Target, a LysM peptidoglycan-binding domain-containing protein from Desulfarculus: MPTTYTVEKCDDLWSISAKPQIYNDPWLWCLLYNANKDKIKNPNKLKVGTVLTVPRGVSDADKADARKCSMKFPKYMPPKGAKRYCPPK

Starting binder, a nanobody numbered sequentially along its chain: QVQLQESGGGLVQAGGSLRLSCAASGSIGNIVSMGWYRQAPGKQRELVAHSNNTGATLYADSVKGRFTISRDNAKNTVYLQMNSLKPEDTAVYYCNAYIYDDRTGYRDYWGQGTQVTVSS

Backbone model:
Amino acid sequence: MPTTYTVEKCDDLWSISAKPQIYNDPWLWCLLYNANKDKIKNPNKLKVGTVLTVPRGVSDADKADARKCSMKFPKYMPPKGAKRYCPPK
Amino acid sequence: QVQLQESGGGLVQAGGSLRLSCAASGSIGNIVSMGWYRQAPGKQRELVAHSNNTGATLYADSVKGRFTISRDNAKNTVYLQMNSLKPEDTAVYYCNAYIYDDRTGYRDYWGQGTQVTVSS
């Protein structure tokens, strides 16, 4: 399982955390945020090419805490009419 | 093109129960997580409950033990059973689905909202 992830076009922490090779759970994204605070100012706006540390060996208790952390952030809602479609390669 | 259709909102007395439903339709890929947010006047939208595709659930502390989320994956539908309702549960409840599709990647979808009003 990878210990780093390089941010790609159209990524946010939710989508990265959801990837099967990362956590397979979008609600664990605070694990990424907390480990990469020096590189991430807005969890909904990531710079393409940023190399994120991916914590591994996380206990069930720490996962529960991460989900509580993730719940505290307002979910980004694009303005009405904004296009968030990111086409496949 | 995914649409979320909510139902089950209404007016109920404190202590009562209500069951919300939200069905996803259209070009549905993989529903990664599905659940409910709510927004009371003058407040930010807050998570109520979510259920992911591995069966894990999460609840806001304010609703634990009173609300139960469940999914019917064959119908692409999520339910929220709300018991022991309190006036502070009064809000517009929004269905939310986080969906992966090969054409669009990961995307959030939102319902139009359904009003829940709890009278004392």
């Amino acid at each position: 399982m990878p210990t780093t992830y390089t941010v790609e076009k159209c990524d946010d922490l939710w989508s990265i955390s959801a990837k099967p090779q990362i956590y397979n759970d979008p609600w664990l994204w605070c694990l990424l945020y907390n480990a990469n605070k020096d590189k991430i100012k807005n969890p909904n706006k990531l710079k393409v090419g940023t190399v994120l540390t991916v914590p591994r060996g996380v206990s069930d208790a720490d996962k529960a805490d991460a989900r509580k952390c993730s719940m505290k952030f307002p979910k980004y809602m694009p303005p009405k009419g904004a296009k968030r479609y990111c086409p496949p390669k | 093109q995914v649409q979320l259709q909510e139902s089950g909102g209404g007016l109920v007395q404190a202590g009562g129960s209500l069951r919300l439903s939200c069905a996803a339709s259209g070009s549905i890929g993989n529903i990664v997580s599905m659940g409910w947010y709510r927004q009371a006047p003058g407040k930010q939208r807050e998570l109520v409950a979510h259920s992911n595709n591995t069966g894990a659930t999460l609840y806001a502390d304010s609703v634990k033990g009173r609300f139960t989320i469940s999914r019917d994956n064959a119908k692409n539908t999520v339910y929220l059973q709300m018991n022991s309702l309190k006036p502070e549960d009064t809000a517009v409840y929004y269905c939310n689905a986080y969906i992966y599709d090969d054409r669009t990647g990961y995307r959030d979808y939102w319902g139009q909202g359904t009003q829940v009003t709890v009278s004392s």

The target's site combines helical residues, including Ser15, Ala18, Arg67 and Met71, with loops carrying Asp25, Pro26, Trp27, Lys75 and Met77. Every structure and binding outcome here is computed, and nothing has been measured. Each mutant is built on and compared with the reference, the best design so far.

Binder Asn52, in CDR2, only grazes target Asp25. With leucine in place of Asn52, is the mutant better, worse or tied?

Result: Predicted better, and it becomes the reference. Leucine packs against target Asp25 and Trp27, although binder Ser33 loses its hydrogen bond to Trp27. A nonpolar side chain probably suits the broad tryptophan ring.

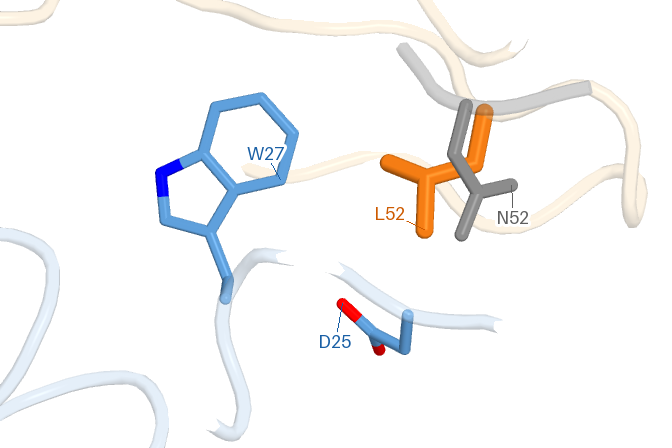
Leucine in place of Asn52 near target Asp25 and Trp27, with the old side chain gray, the new one orange and target residues blue. Each close-up shows one of several predicted models, with close polar atoms joined by dashes; the discussion ignores those that don't recur across predictions.

In CDR3, binder Asp102 makes no lasting contact, while Tyr106 lies against target Ser15, Ala18 and Lys19. Should glutamate in place of Asp102, with histidine in place of Tyr106, raise affinity?

Result: No, a large decrease is expected. Glutamate finds no steady partner, histidine keeps tyrosine's neighbors, and the Ser33 hydrogen bond returns. These contacts neither explain the drop nor single out an edit.

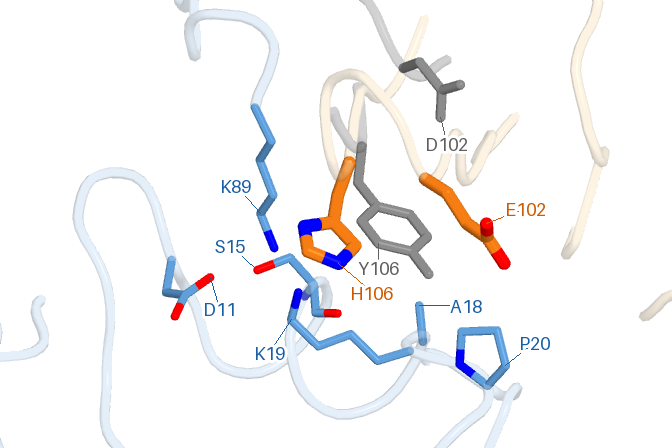
Histidine in place of Tyr106 and glutamate in place of Asp102, with target Ser15, Ala18 and Lys19.

Binder Leu52 covers target Asp25 and Trp27, and CDR3's Thr104 brushes target Cys86. Does methionine in place of Leu52, with serine in place of Thr104, weaken the hold?

Result: No, the predicted hold is about the same, and the reference stays. Methionine, also nonpolar, keeps both of leucine's contacts, while serine just skims target Cys86 and Pro88.

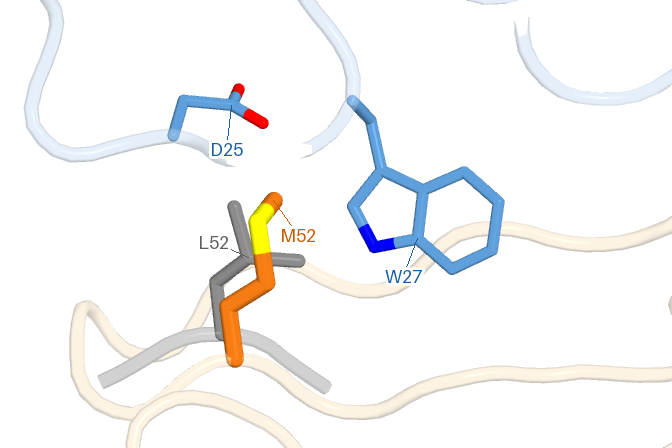
Methionine in place of Leu52, with target Asp25 and Trp27.

Binder Tyr98, in CDR3, touches target Trp14 and Pro26 and hydrogen-bonds to the Ser15 backbone. With leucine in place of Tyr98, does the binder hold on any differently?

Result: Yes, it is predicted to hold better, and this mutant becomes the reference. Leucine keeps only Pro26. Elsewhere, binder Ser33 regains its bond to Trp27, Leu58 reaches target Met71, and Leu52 leaves Asp25. A smaller side chain may let the surrounding interface settle more comfortably.

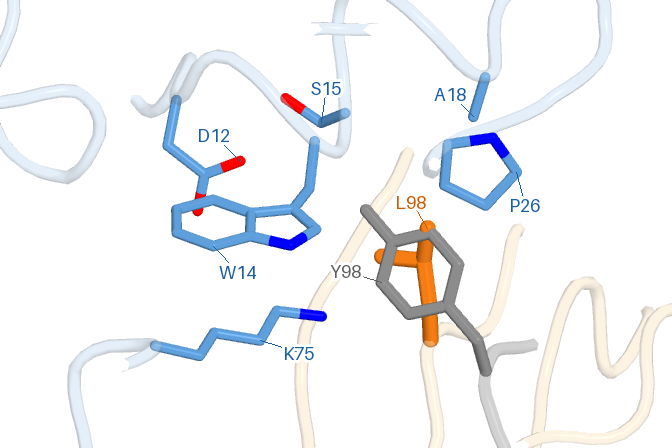
Leucine in place of Tyr98, with target Trp14, Ser15 and Pro26.

Binder Arg107, in CDR3, lightly touches target Cys86. Is binding preserved, improved or reduced with tyrosine in place of Arg107?

Result: Greatly reduced, by prediction, with no reliable placement of the binder. So light a contact does not explain this, though arginine's charge or flexibility may support the loop.

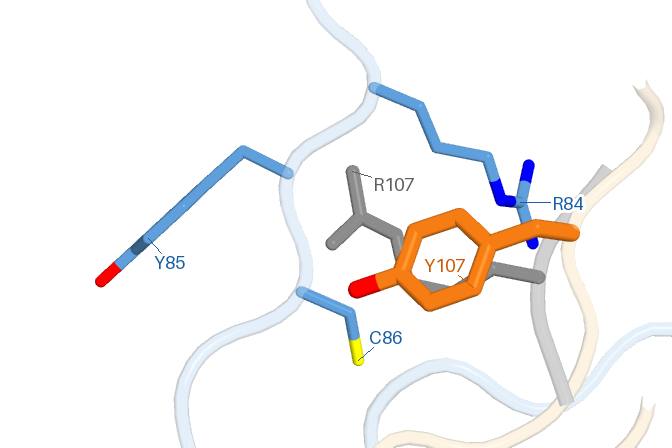
Tyrosine in place of Arg107, with target Arg84, Tyr85 and Cys86.

Binder Asp108, in CDR3, packs against target Lys75 and forms a salt bridge with it, while sitting near the like-charged target Asp12. How does glycine in place of Asp108 rate: better, worse or tied?

Result: Far worse in the prediction. The salt bridge disappears and the binder shifts, its framework residues Tyr37 and Arg45 letting go of Lys75. The charge pair probably anchors this side of the interface.

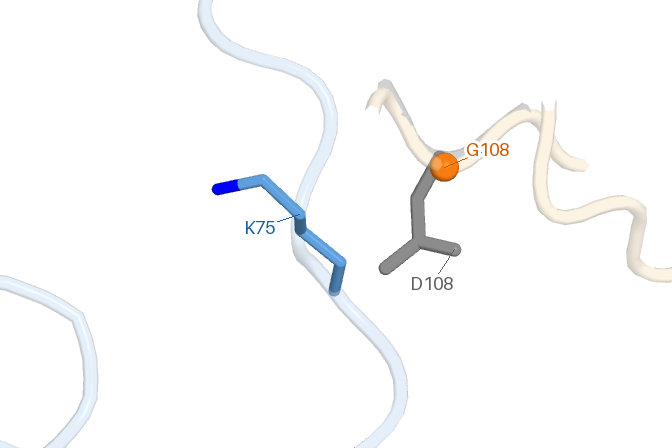
Glycine in place of Asp108 near target Lys75, with the binders overlaid.

Binder Thr104 has no steady partner in this reference, and Asp108 pairs with target Lys75. Is arginine in place of Thr104, with leucine in place of Asp108, expected to increase affinity?

Result: No, a steep fall is expected. The binder sits differently, with a backbone hydrogen bond linking position 104 to target Arg84 and leucine against target Trp14, Trp27 and Met77. The missing salt bridge is a plausible cause, but the edits are not separated.

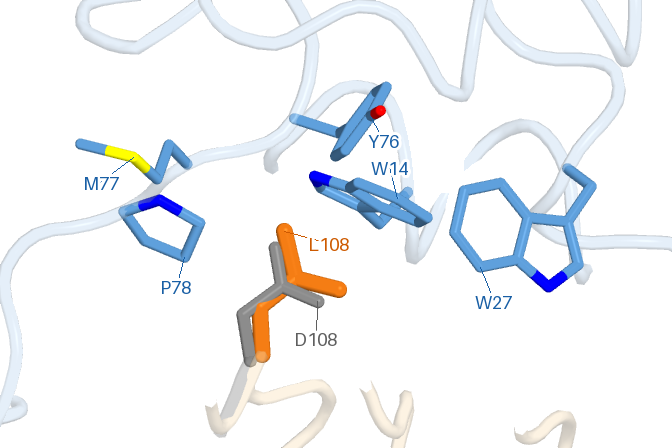
Leucine in place of Asp108 near target Trp14, Trp27 and Met77, with the binders overlaid.

Binder Ser33, in CDR1, hydrogen-bonds to target Trp27, and CDR2's Thr54 grazes target Asn24. Does leucine in place of Ser33, with asparagine in place of Thr54, loosen the hold?

Result: Yes, the predicted hold is much reduced. No dependable pose emerges, and either edit could be responsible.

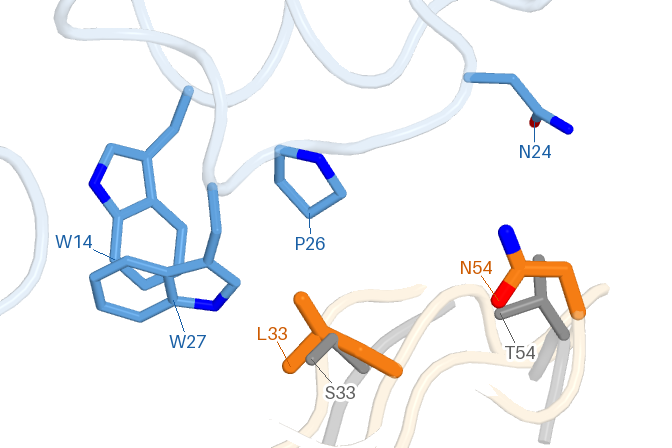
Leucine in place of Ser33 and asparagine in place of Thr54, with target Asn24 and Trp27.

Return to binder Asp108 and its salt bridge to target Lys75. With glutamate in place of Asp108, is the hold any different?

Result: Yes, it is predicted to be far weaker. Glutamate bridges to target Lys75 and Arg84 and touches Trp14, but binder Arg45 and Trp110 lose hydrogen bonds to the target backbone, and Tyr94 leaves Met77. Charge is apparently not enough, as the extra length seems to unseat the framework.

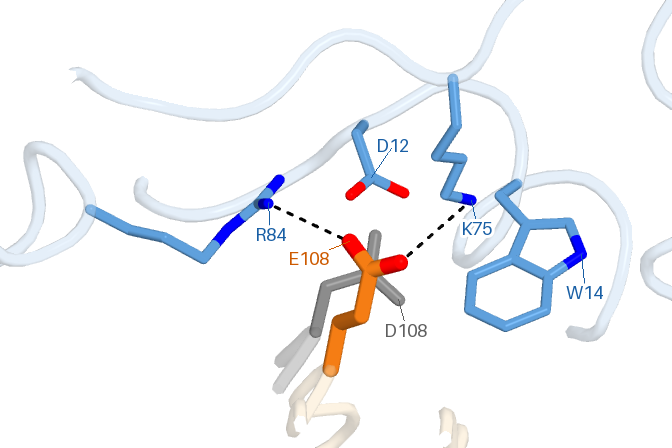
Glutamate in place of Asp108, with target Trp14, Lys75 and Arg84.

Take binder Ser33 again, hydrogen-bonded to target Trp27. Is binding preserved, improved or reduced by leucine in place of Ser33 alone?

Result: Sharply reduced in the model, again without a trustworthy pose, so this edit suffices to cause a large drop. Crowding seems likelier than the missing hydrogen bond, which an earlier improved mutant also lacks.

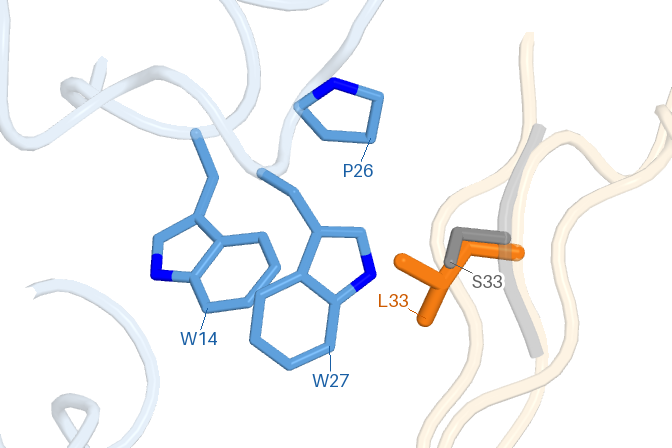
Leucine in place of Ser33, with target Trp14, Pro26 and Trp27.

In CDR2, binder Ala56 has no regular contact, and Leu58 rests on target Trp27 and Met71. Is arginine in place of Ala56, with isoleucine in place of Leu58, better, worse or tied?

Result: Predicted better, and both edits enter the reference. Arginine forms a salt bridge with target Asp25 and packs against target Arg67 despite their like charges. Isoleucine keeps leucine's partners. Binder Leu52 gains Asp25 and Pro26, while Val32 leaves Pro26 and Ser33 loses its hydrogen bond. The new bridge may help, though neither edit can claim the gain alone.

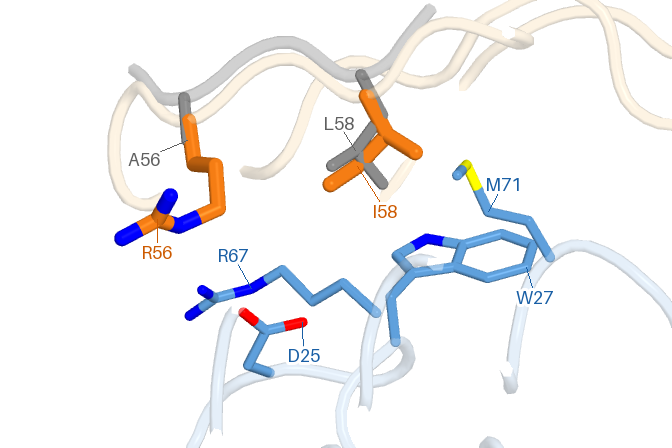
Arginine in place of Ala56 and isoleucine in place of Leu58, with target Asp25, Trp27, Arg67 and Met71.

Binder Leu52 now spans target Asp25, Pro26 and Trp27, and Tyr106 meets target Ser15, Ala18 and Lys19. Should isoleucine in place of Leu52, with tryptophan in place of Tyr106, increase affinity?

Result: No, a large decrease is expected. The pose moves, isoleucine keeps only Trp27, and tryptophan lands on target Trp27, Arg67 and Met71. Framework contacts with target Pro74 and Lys75 are lost. Either the earlier branching or the bulkier ring could be the cause.

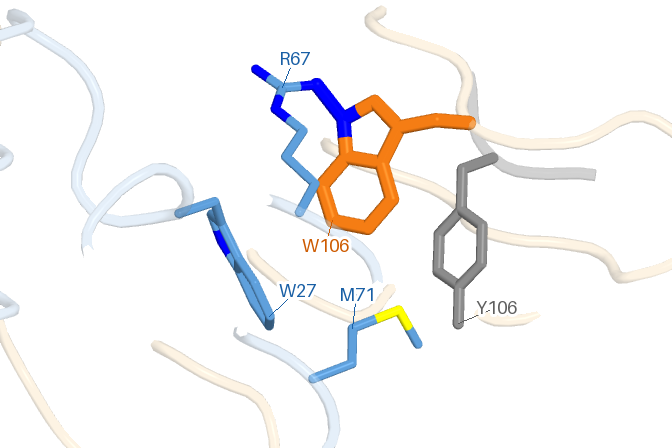
Tryptophan in place of Tyr106 near target Trp27, Arg67 and Met71, with the binders overlaid.

Binder Leu98 touches just Pro26 on the target. Does phenylalanine in place of Leu98 reduce the hold?

Result: Yes, the computed hold is weaker. The ring adds target Trp14, Ser15 and Ala18, but binder Asn96 loses a hydrogen bond to Lys75 and Arg107 comes off Cys86. Both aromatics tried here trail leucine, suggesting that their bulk disturbs neighboring contacts.

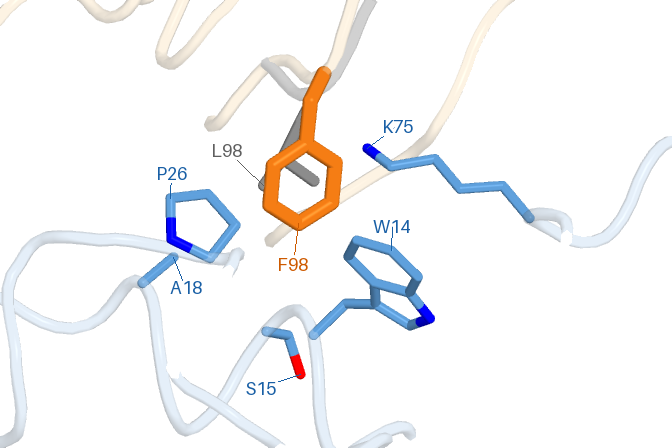
Phenylalanine in place of Leu98, with target Trp14, Ser15, Ala18 and Pro26.

Binder Tyr106 lies across target Ser15, Ala18 and Lys19. If we put threonine in place of Tyr106, does the hold change?

Result: Yes, a large loss is predicted. Threonine retains only Ser15 and is probably too short to cover this patch.

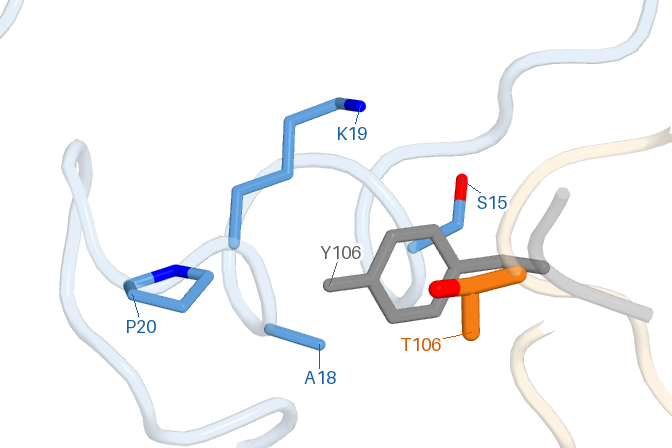
Threonine in place of Tyr106, with target Ser15, Ala18 and Lys19.

Binder Arg56 pairs with target Asp25 and leans on target Arg67. Is binding preserved, improved or reduced with lysine in place of Arg56?

Result: Predicted to be reduced. Lysine stays beside the positive Arg67 but loses the salt bridge. Arginine's longer reach and broader charged tip probably serve Asp25 better.

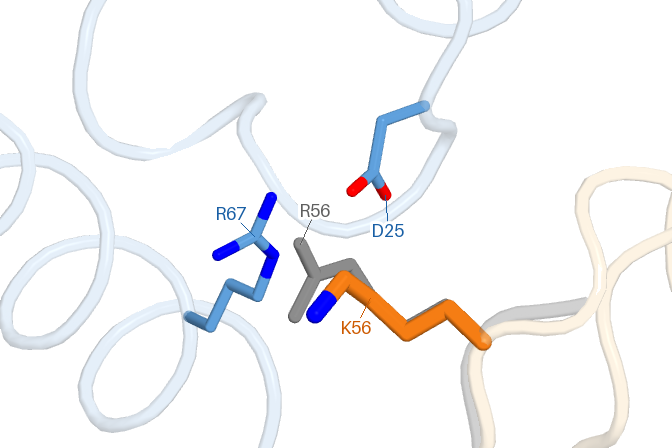
Lysine in place of Arg56, with target Asp25 and Arg67.

Binder Tyr109, in CDR3, makes no consistent target contact. Is valine in place of Tyr109 better, worse or tied?

Result: Predicted far worse, with no credible binding pose. Target contacts offer no explanation, but the ring may help shape CDR3 from within the binder.

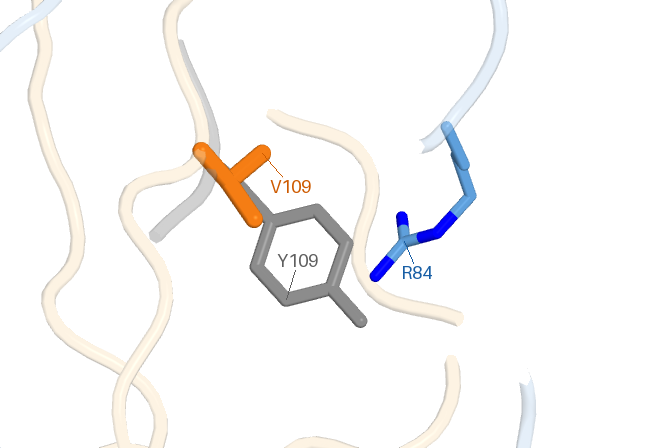
Valine in place of Tyr109 near target Arg84, with the binders overlaid.

Consider binder Tyr106, still against target Ser15, Ala18 and Lys19. Is valine in place of Tyr106 expected to raise affinity?

Result: No, a large drop is expected. Valine keeps Ser15 and Ala18 but misses Lys19, and binder Asn96 loses its bond to Lys75, although Arg103 gains target Pro88. As with threonine, a short side chain seems unable to stand in for the ring.

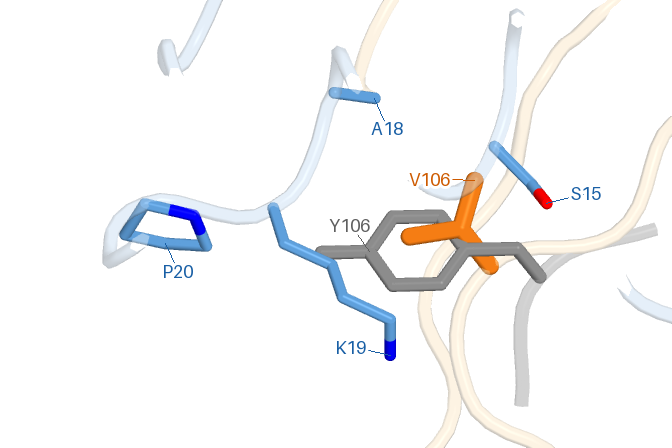
Valine in place of Tyr106, with target Ser15, Ala18 and Lys19.

The best design carries Leu52, Arg56, Ile58 and Leu98. It is predicted to bind far better than the starting nanobody, with a confidently modelled interface.

Final sequence: QVQLQESGGGLVQAGGSLRLSCAASGSIGNIVSMGWYRQAPGKQRELVAHSLNTGRTIYADSVKGRFTISRDNAKNTVYLQMNSLKPEDTAVYYCNALIYDDRTGYRDYWGQGTQVTVSS

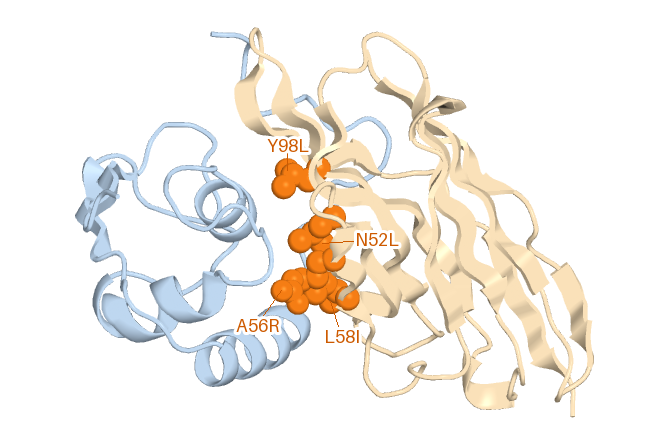
The final complex, with the target pale blue, the binder pale orange and side chains that differ from the start as orange spheres.

What does this target want? The predictions favor nonpolar cover for its Trp27, supplied by binder Leu47, Leu52 and Ile58, with methionine apparently tolerated at 52. They favor two salt bridges with particular side chains: binder Arg56 to target Asp25, and binder Asp108 to target Lys75. Around the latter, framework residues Tyr37, Arg45, Tyr94 and Trp110 hold the target's Lys75 to Met77 stretch. Binder position 98 does best with leucine against target Pro26, and 106 with tyrosine across target Ser15, Ala18 and Lys19.

The predictions argue against bulk at binder position 33, aromatics at 98, short side chains at 106, and even the conservative swaps to lysine at 56 or glutamate at 108. They also favor keeping binder Arg107 and Tyr109, which seem to matter more than their target contacts suggest.